# Recognition of a Bacillaceae DUF2624 protein by a nanobody

The starting design was a 120-residue nanobody (VHH), modelled against a largely helical face of a DUF2624 domain-containing protein from Bacillaceae.

Target sequence: MKIVQQIVNKKVNNITPKELLKYSKQYNIPITDQQAHTLVSVIRQQPVNIYNLEERRNLIKQIAQVTDRETARRVNELFQQLM

Starting design: QVQLQESGGGLVQPGGSLRLSCAASGSFISLLGEGWYRQAPGKQREQVATIVLDAFIDYADSVKGRFTISRDNAKNTVYLQMNSLKPEDTAVYYCNAIYRLTKYSKGESWGQGTQVTVSS

A model of the two together, with the target as the first chain:
């Protein structure tokens, strides 16, 4: 469904640290302010298509590196709901 | 599998307001996305506002700050509050839903459309 994919990719690629912290609290996936800023910087340098498997796996790997494996696993679960 | 019923369209003067409603019914596992599109005579249908997973909201640039999409989960109803209406907003407005039918399949439904006319 093209519009949902476009909206998800647009949000991910343009997310701000404030928004990321808001969603982290909403989905009970706690991250620090510093982690939020770091993740946003990573995404801005390497925009992602969440619906591309290789690109999604790379983003999840980077999330694990900035935070931890459990946080990355939970984020991947959220992405899977969109698939 | 999902039926959508729009309501709330009509004739309004420039600067006025309308609230569109779209009630979803039928069989589905979950709603993935819901939104409003519009089509003016002689133009292509365009996205107006979409809400994904009750959280991620996107608006067309032309309606930002004037329109607000929201959802009532208890009623399975999505709303479009349209304020500061302009003649350029005149169109047939369509509700759209994207939903999960099974673990492996998704569906999409459209409403029949409701006319919004902004004219003095």
């Amino acid at each position: 469904m093209k519009i949902v994919q476009q909206i998800v990719n647009k949000k991910v690629n343009n997310i701000t640290p404030k928004e990321l912290l808001k969603y982290s609290k909403q989905y009970n996936i706690p991250i620090t302010d510093q982690q939020a800023h770091t993740l946003v910087s990573v995404i801005r340098q390497q925009p992602v298509n969440i619906y591309n498997l290789e690109e999604r796996r790379n983003l999840i790997k980077q999330i694990a590196q900035v935070t931890d494996r459990e946080t990355a696993r939970r984020v991947n679960e959220l992405f899977q709901q969109l698939m | 599998q999902v039926q959508l019923q729009e309501s709330g369209g009509g004739l309004v003067q420039p600067g006025g307001s309308l609230r569109l409603s779209c009630a979803a019914s039928g069989s589905f596992i979950s709603l993935l996305g819901e939104g409003w599109y519009r089509q003016a005579p002689g133009k292509q249908r365009e996205q107006v506002a979409t809400i994904v997973l009750d959280a991620f909201i996107d608006y067309a640039d032309s309606v930002k700050g004037r329109f607000t999409i929201s959802r009532d989960n208890a009623k399975n109803t999505v709303y479009l509050q349209m304020n500061s209406l302009k003649p350029e907003d005149t169109a047939v407005y369509y509700c759209n839903a994207i939903y999960r039918l099974t673990k492996y399949s998704k569906g999409e439904s459209w409403g029949q459309g409701t006319q919004v006319t902004v004219s003095s």

Residues are numbered sequentially along each chain, not by an antibody scheme. Most contacts came from CDR2: T50 and V52 lay against target I7, V52 also against target V4, L53 against target L82, and F56 against target Y23. Binder D58 touched target I7 and formed a salt bridge with target K10, while framework Q47 met target I3. In CDR3, I98 rested on target M1, and R100 and K106 hydrogen-bonded to the backbone of target M83.

All structures and effects described here were computed, not measured by experiment. Each candidate was compared with the parent sequence, the best design up to that point.

## The binder's loops and the target's two ends

The L53R candidate was predicted to bind the target better and became the parent sequence. Arginine kept the leucine's contact with target L82. Elsewhere, binder F56 reached target L82 and binder K106 reached target M1, while binder Q47 left target I3. Arginine offers a hydrocarbon stem with a water-friendly tip, which may have suited a partly exposed site.

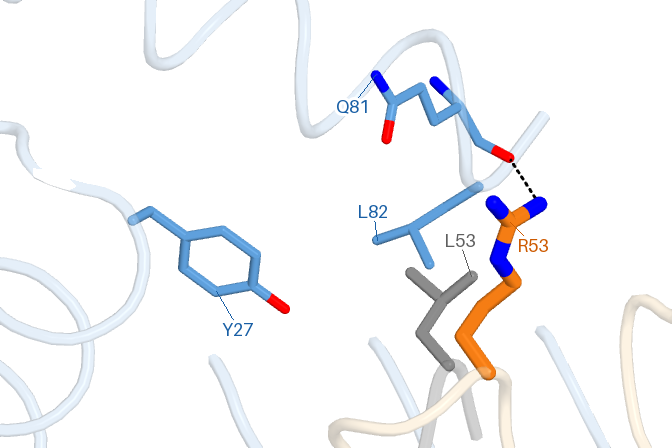
L53R beside target Y27, Q81 and L82, with the old side chain gray, the new one orange and target residues blue. Each close-up shows one of several predicted models, with close polar atoms joined by dashes; the text goes by what most predictions agree on, which may be fewer bonds.

The CDR3 substitution I98V brought a large loss of predicted affinity. Isoleucine had packed against target M1 and V4, whereas the valine candidate could not be placed on the target with confidence. Valine is only one carbon smaller, so the full reach of isoleucine may have mattered.

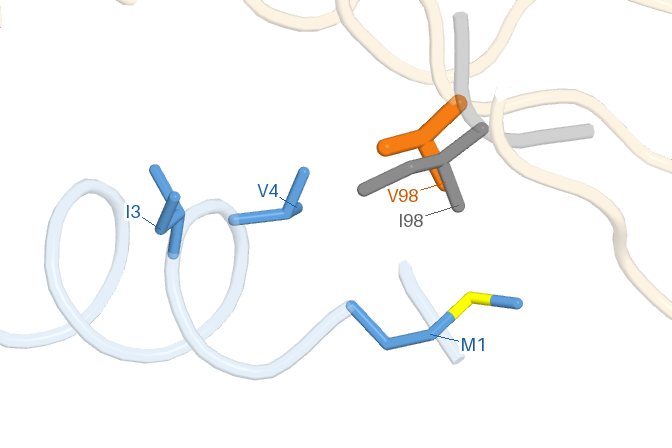
I98V with target M1, I3 and V4.

Once D54L was introduced in CDR2, the nanobody became a tighter binder in the model, and the substitution was kept. Aspartate had made no lasting contact. Leucine settled against target Y27, L78, Q81 and L82, and its backbone hydrogen-bonded to target Y27. This mostly nonpolar patch probably welcomed a hydrocarbon side chain over a carboxylate, which is costly to strip of water.

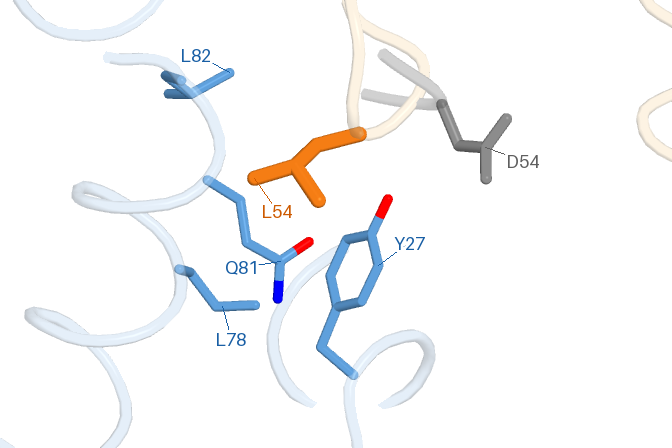
D54L with target Y27, L78, Q81 and L82, the old binder laid onto the new pose.

In the G33K candidate, the predicted interaction was greatly weakened. This CDR1 glycine had only grazed target V4, and with lysine no reliable pose emerged. A long, charged side chain may have lacked room beside that nonpolar residue.

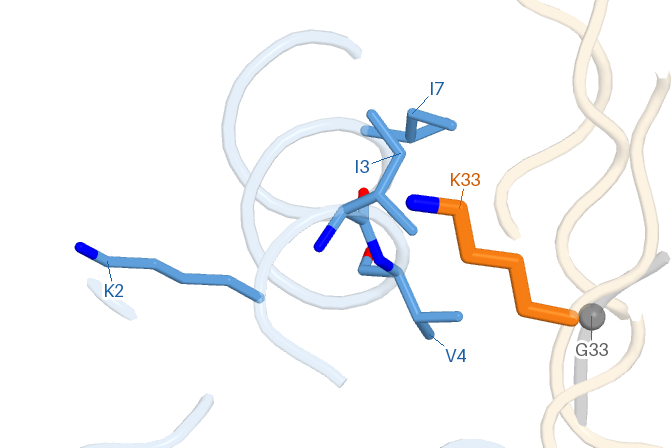
G33K with target K2, I3, V4 and I7, the variant laid onto the earlier design's pose.

## CDR2, CDR1 and the helical face

The V52A candidate was expected to bind less well than the parent sequence. Valine had pressed against target V4 and I7, while alanine merely brushed target V4 and V8. Removing the branch probably left the hydrophobic face of this helix poorly covered.

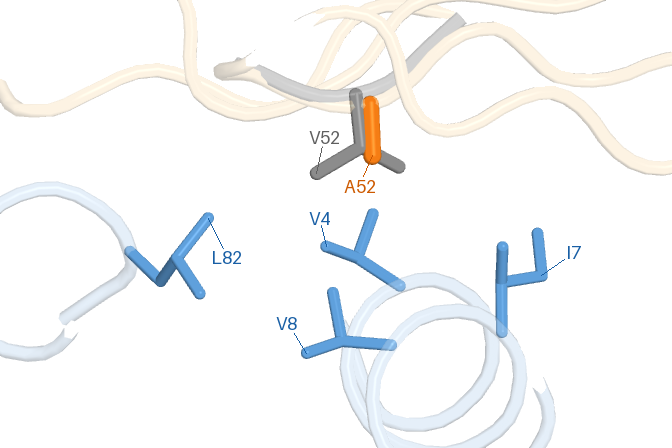
V52A with target V4, I7, V8 and L82.

For F56Y, predicted affinity fell steeply. Phenylalanine had contacted target V8, K11 and Y23, and tyrosine kept only the latter two. The added hydroxyl may have been hard to accommodate in nonpolar surroundings, shifting the ring away from target V8.

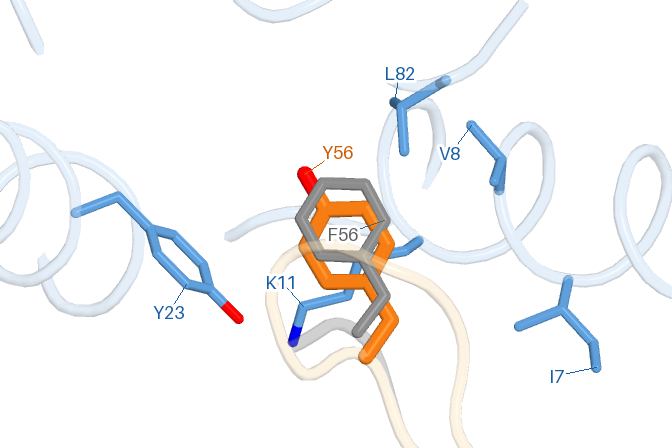
F56Y with target I7, V8, K11, Y23 and L82.

With R53Y in place, the nanobody became a weaker binder in the model. Arginine by now lay against target Q81. Tyrosine hydrogen-bonded to that residue and packed on both it and target L82, and binder K106 gained a hydrogen bond to the backbone of target M83. Binder L54, however, lost target L78, which may have outweighed these additions.

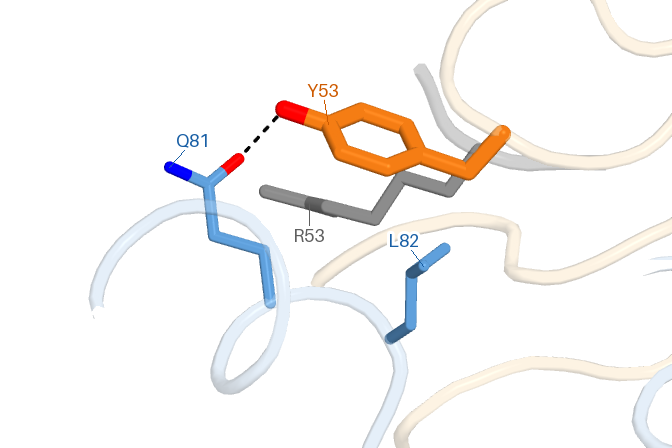
R53Y with target Q81 and L82.

In the G33Q candidate, the computed interaction was severely weakened. Glycine's faint touch on target V4 again gave way to an uncertain pose. Because neutral glutamine fared like lysine, charge alone was an unlikely cause. Bulk, or the loss of a backbone shape that glycine permits, would fit both results.

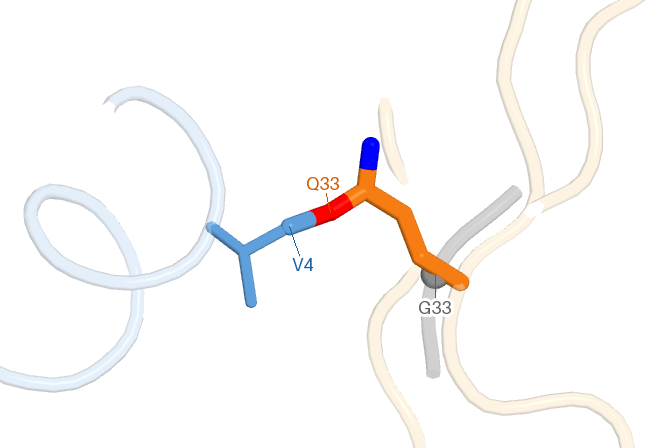
G33Q with target V4.

The L54V candidate was predicted to bind far worse. Leucine had spanned target Y27, L78, Q81 and L82, but valine yielded no dependable complex. Being nonpolar was apparently not enough, since valine is shorter and branches closer to the backbone.

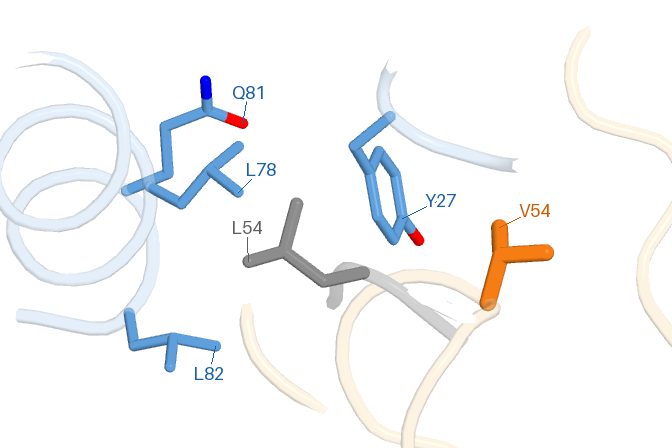
L54V with target Y27, L78, Q81 and L82, the variant laid onto the earlier design's pose.

A55S gave a gain in predicted affinity and joined the parent sequence. Alanine had lightly touched target Y23, Q26 and Y27, and serine just as lightly touched the two tyrosines. These contacts did not explain the gain.

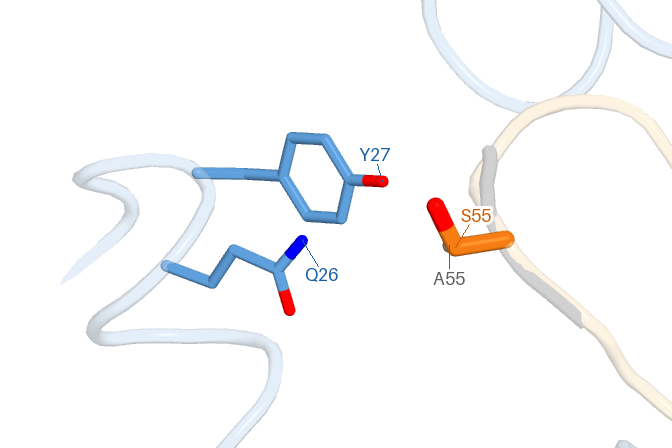
A55S with target Q26 and Y27.

## The patches around target I7 and Y27

Once T50K was introduced, the nanobody became a much weaker binder by prediction. Lysine retained threonine's contact with target I7, and binder F56 picked up target L82. The contacts offered no clear cause, although a long, charged side chain may have fitted poorly against a nonpolar helix face.

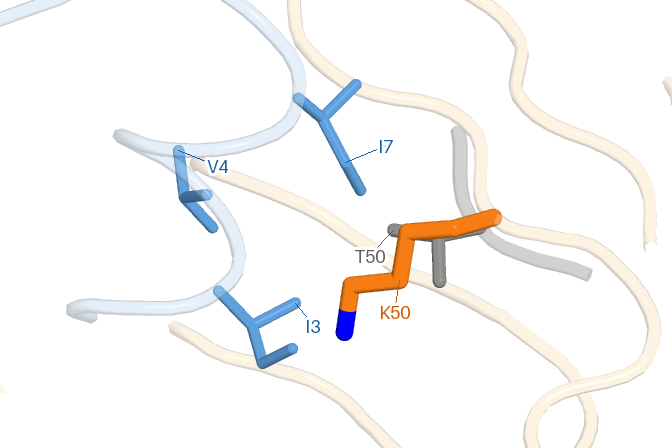
T50K with target I3, V4 and I7.

In the candidate combining R53S, L54T and D58N, the predicted interaction was greatly weakened, and no trustworthy pose remained. In the parent sequence, R53 had met target Q81, L54 had covered target Y27, L78 and L82, and D58 had touched target I7 and paired with target K10. Two side chains were shortened and the salt bridge's negative charge removed at once, so this candidate could not apportion the loss.

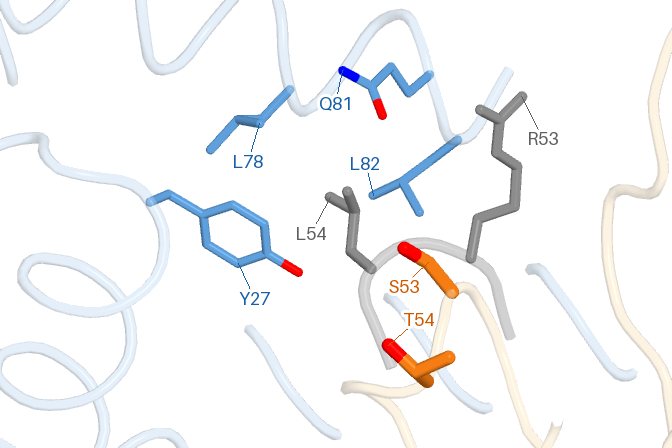
L54T and R53S with target Y27, L78, Q81 and L82, the variant laid onto the earlier design's pose.

The T50L candidate was predicted to bind worse. Leucine kept target I7 and added target I3, yet the broader contact did not help. Together with the lysine result, this suggested that the position preferred a compact side chain.

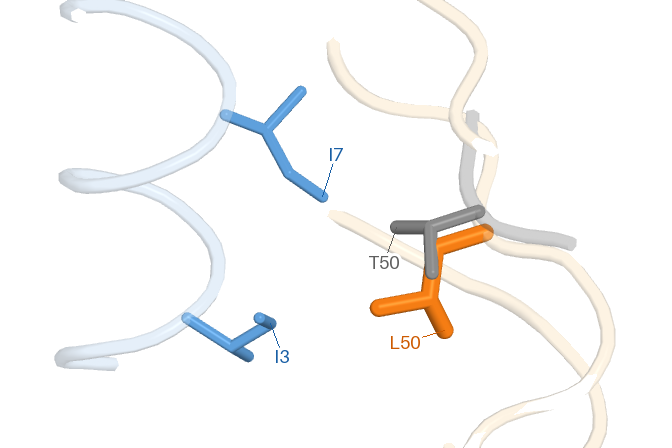
T50L with target I3 and I7.

L54T alone produced a large loss of predicted affinity. The binder could no longer be placed confidently, where leucine had gripped target Y27, L78 and L82. Threonine shares valine's short, branched shape and probably fell short in the same way. This substitution could have accounted for the triple candidate's loss, leaving the effects of R53S and D58N unknown.

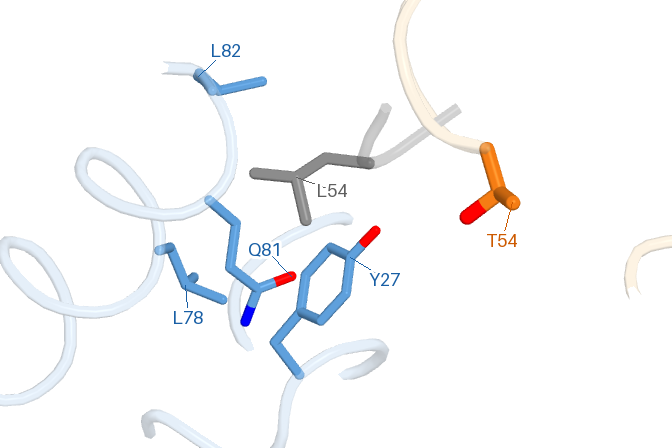
L54T with target Y27, L78, Q81 and L82, the variant laid onto the earlier design's pose.

## The target's C-terminal end and its surroundings

With R100E introduced in CDR3, the nanobody became a weaker binder in the model. Arginine had hydrogen-bonded to the backbone of target M83, whereas glutamate found no steady partner. Binder R53 traded its packing on target Q81 for a hydrogen bond to that residue's backbone, and binder F56 gained target L82. Glutamate cannot donate arginine's hydrogen bond and may have been repelled by the target's terminal carboxylate.

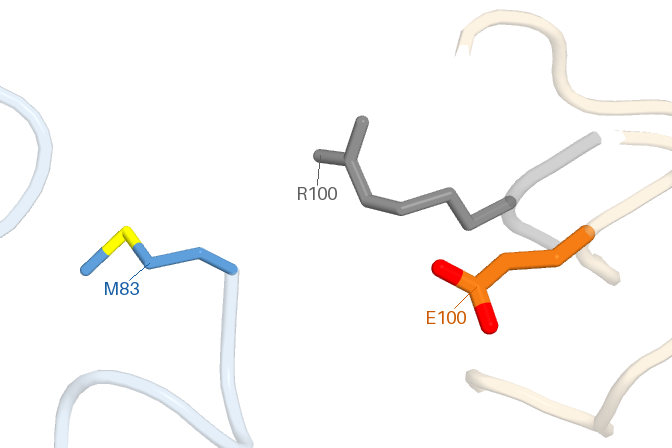
R100E with target M83.

In the R53L candidate, which restored the starting residue, the predicted interaction was sharply weakened. Leucine lay against target L82 where arginine had met target Q81, and binder Q47 regained target I3. Meanwhile binder L54 lost its packing on target Y27, L78 and L82. Like tyrosine, leucine at position 53 seemed to engage target L82 at its neighbour's expense.

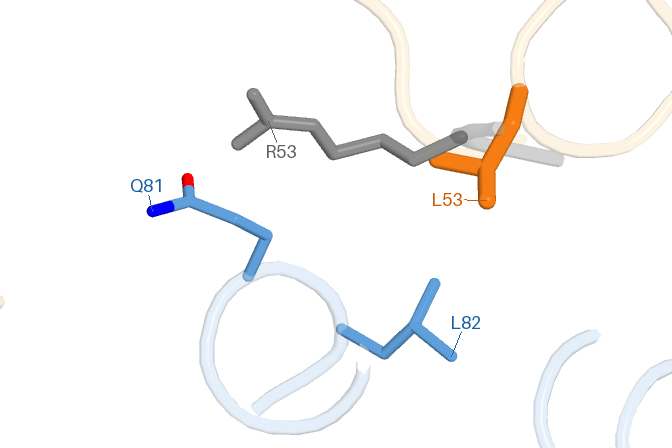
R53L with target Q81 and L82.

The F56I candidate was predicted to bind better and became the parent sequence. Phenylalanine had contacted target V8, K11 and Y23, while isoleucine contacted target K11 and L82. An aromatic ring was thus dispensable, and losing target V8 could not by itself explain the tyrosine result. A nonpolar side chain without a hydroxyl seemed to be what mattered.

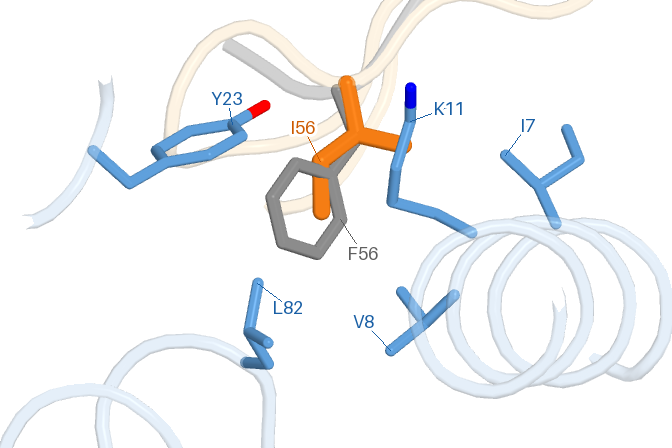
F56I with target I7, V8, K11, Y23 and L82.

Together, L31I, R100F and S105I yielded a gain in predicted affinity, and all were carried forward. Positions 31 in CDR1 and 105 in CDR3 made no steady contact before or after. At position 100, the hydrogen bond to target M83 gave way to packing against it, a natural pairing of an aromatic ring with methionine. Binder L32 gained target V4 and L82, while binder V52 lost target I7 and binder R53 stopped packing on target Q81. No single substitution could be credited.

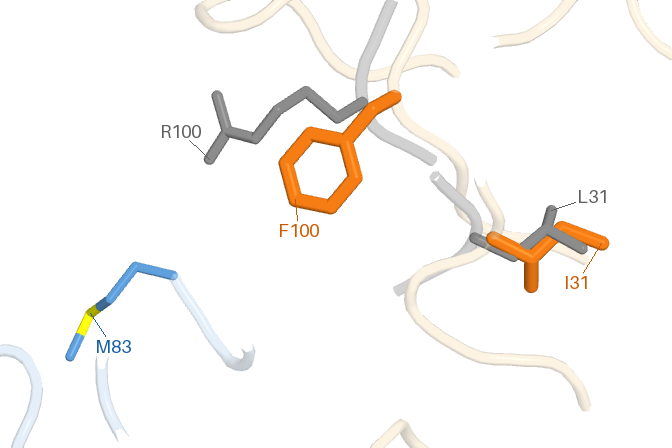
R100F and L31I with target M83.

Once K106F was introduced in CDR3, the nanobody became a far weaker binder by prediction. Lysine had rested on target M1 and hydrogen-bonded to the backbone of target M83, but phenylalanine left no credible pose. Lysine probably linked the target's two ends through its stem and amino group, which a ring could not do.

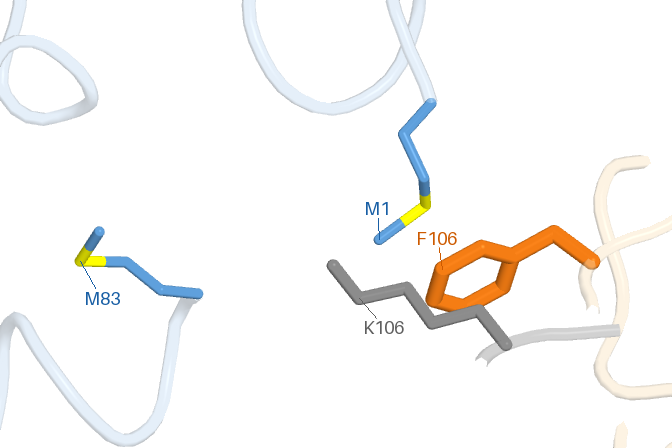
K106F with target M1 and M83.

## What the target asks of a binder

The best design overall carried L31I, L53R, D54L, A55S, F56I, R100F and S105I. It was predicted to bind far better than the starting design, with a confidently modelled interface.

Final design: QVQLQESGGGLVQPGGSLRLSCAASGSFISILGEGWYRQAPGKQREQVATIVRLSIIDYADSVKGRFTISRDNAKNTVYLQMNSLKPEDTAVYYCNAIYFLTKYIKGESWGQGTQVTVSS

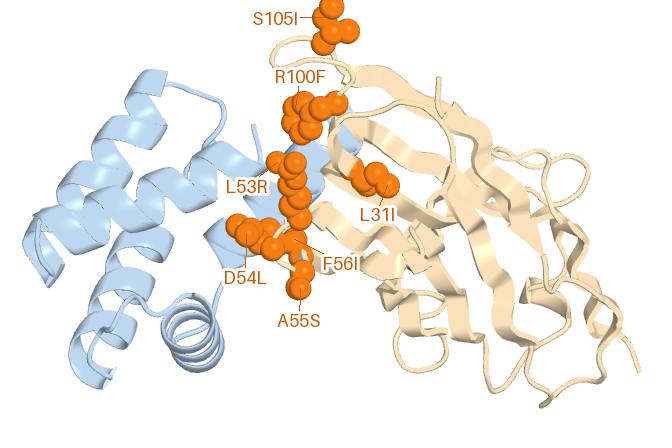
The whole final complex, with the target pale blue, the binder pale orange and side chains that differ from the start as orange spheres.

The predictions favored a mostly nonpolar interface centred on CDR2. Binder L54 covered target Y27, L78 and L82, its backbone now hydrogen-bonding to target Y23, and I56 met target K11 and L82. Along the target's first helix, compact T50 suited target I7, while V52 and L32 covered target V4. In CDR3, I98 lay on target M1 and F100 on target M83, although phenylalanine was never tested alone.

Charged binder residues complemented this packing. R53 hydrogen-bonded to the backbone of target Q81, K106 bridged target M1 and M83, and D58 kept its salt bridge with target K10. Serine was preferred to alanine at position 55, for no evident reason.

The predictions disfavored shortening binder V52, L54 or I98, and enlarging G33 or T50. They also argued against leucine or tyrosine at position 53, tyrosine at 56, glutamate at 100 and phenylalanine at 106. Extra contacts were no guarantee of better predicted binding, particularly when they came at the cost of the packing around binder L54.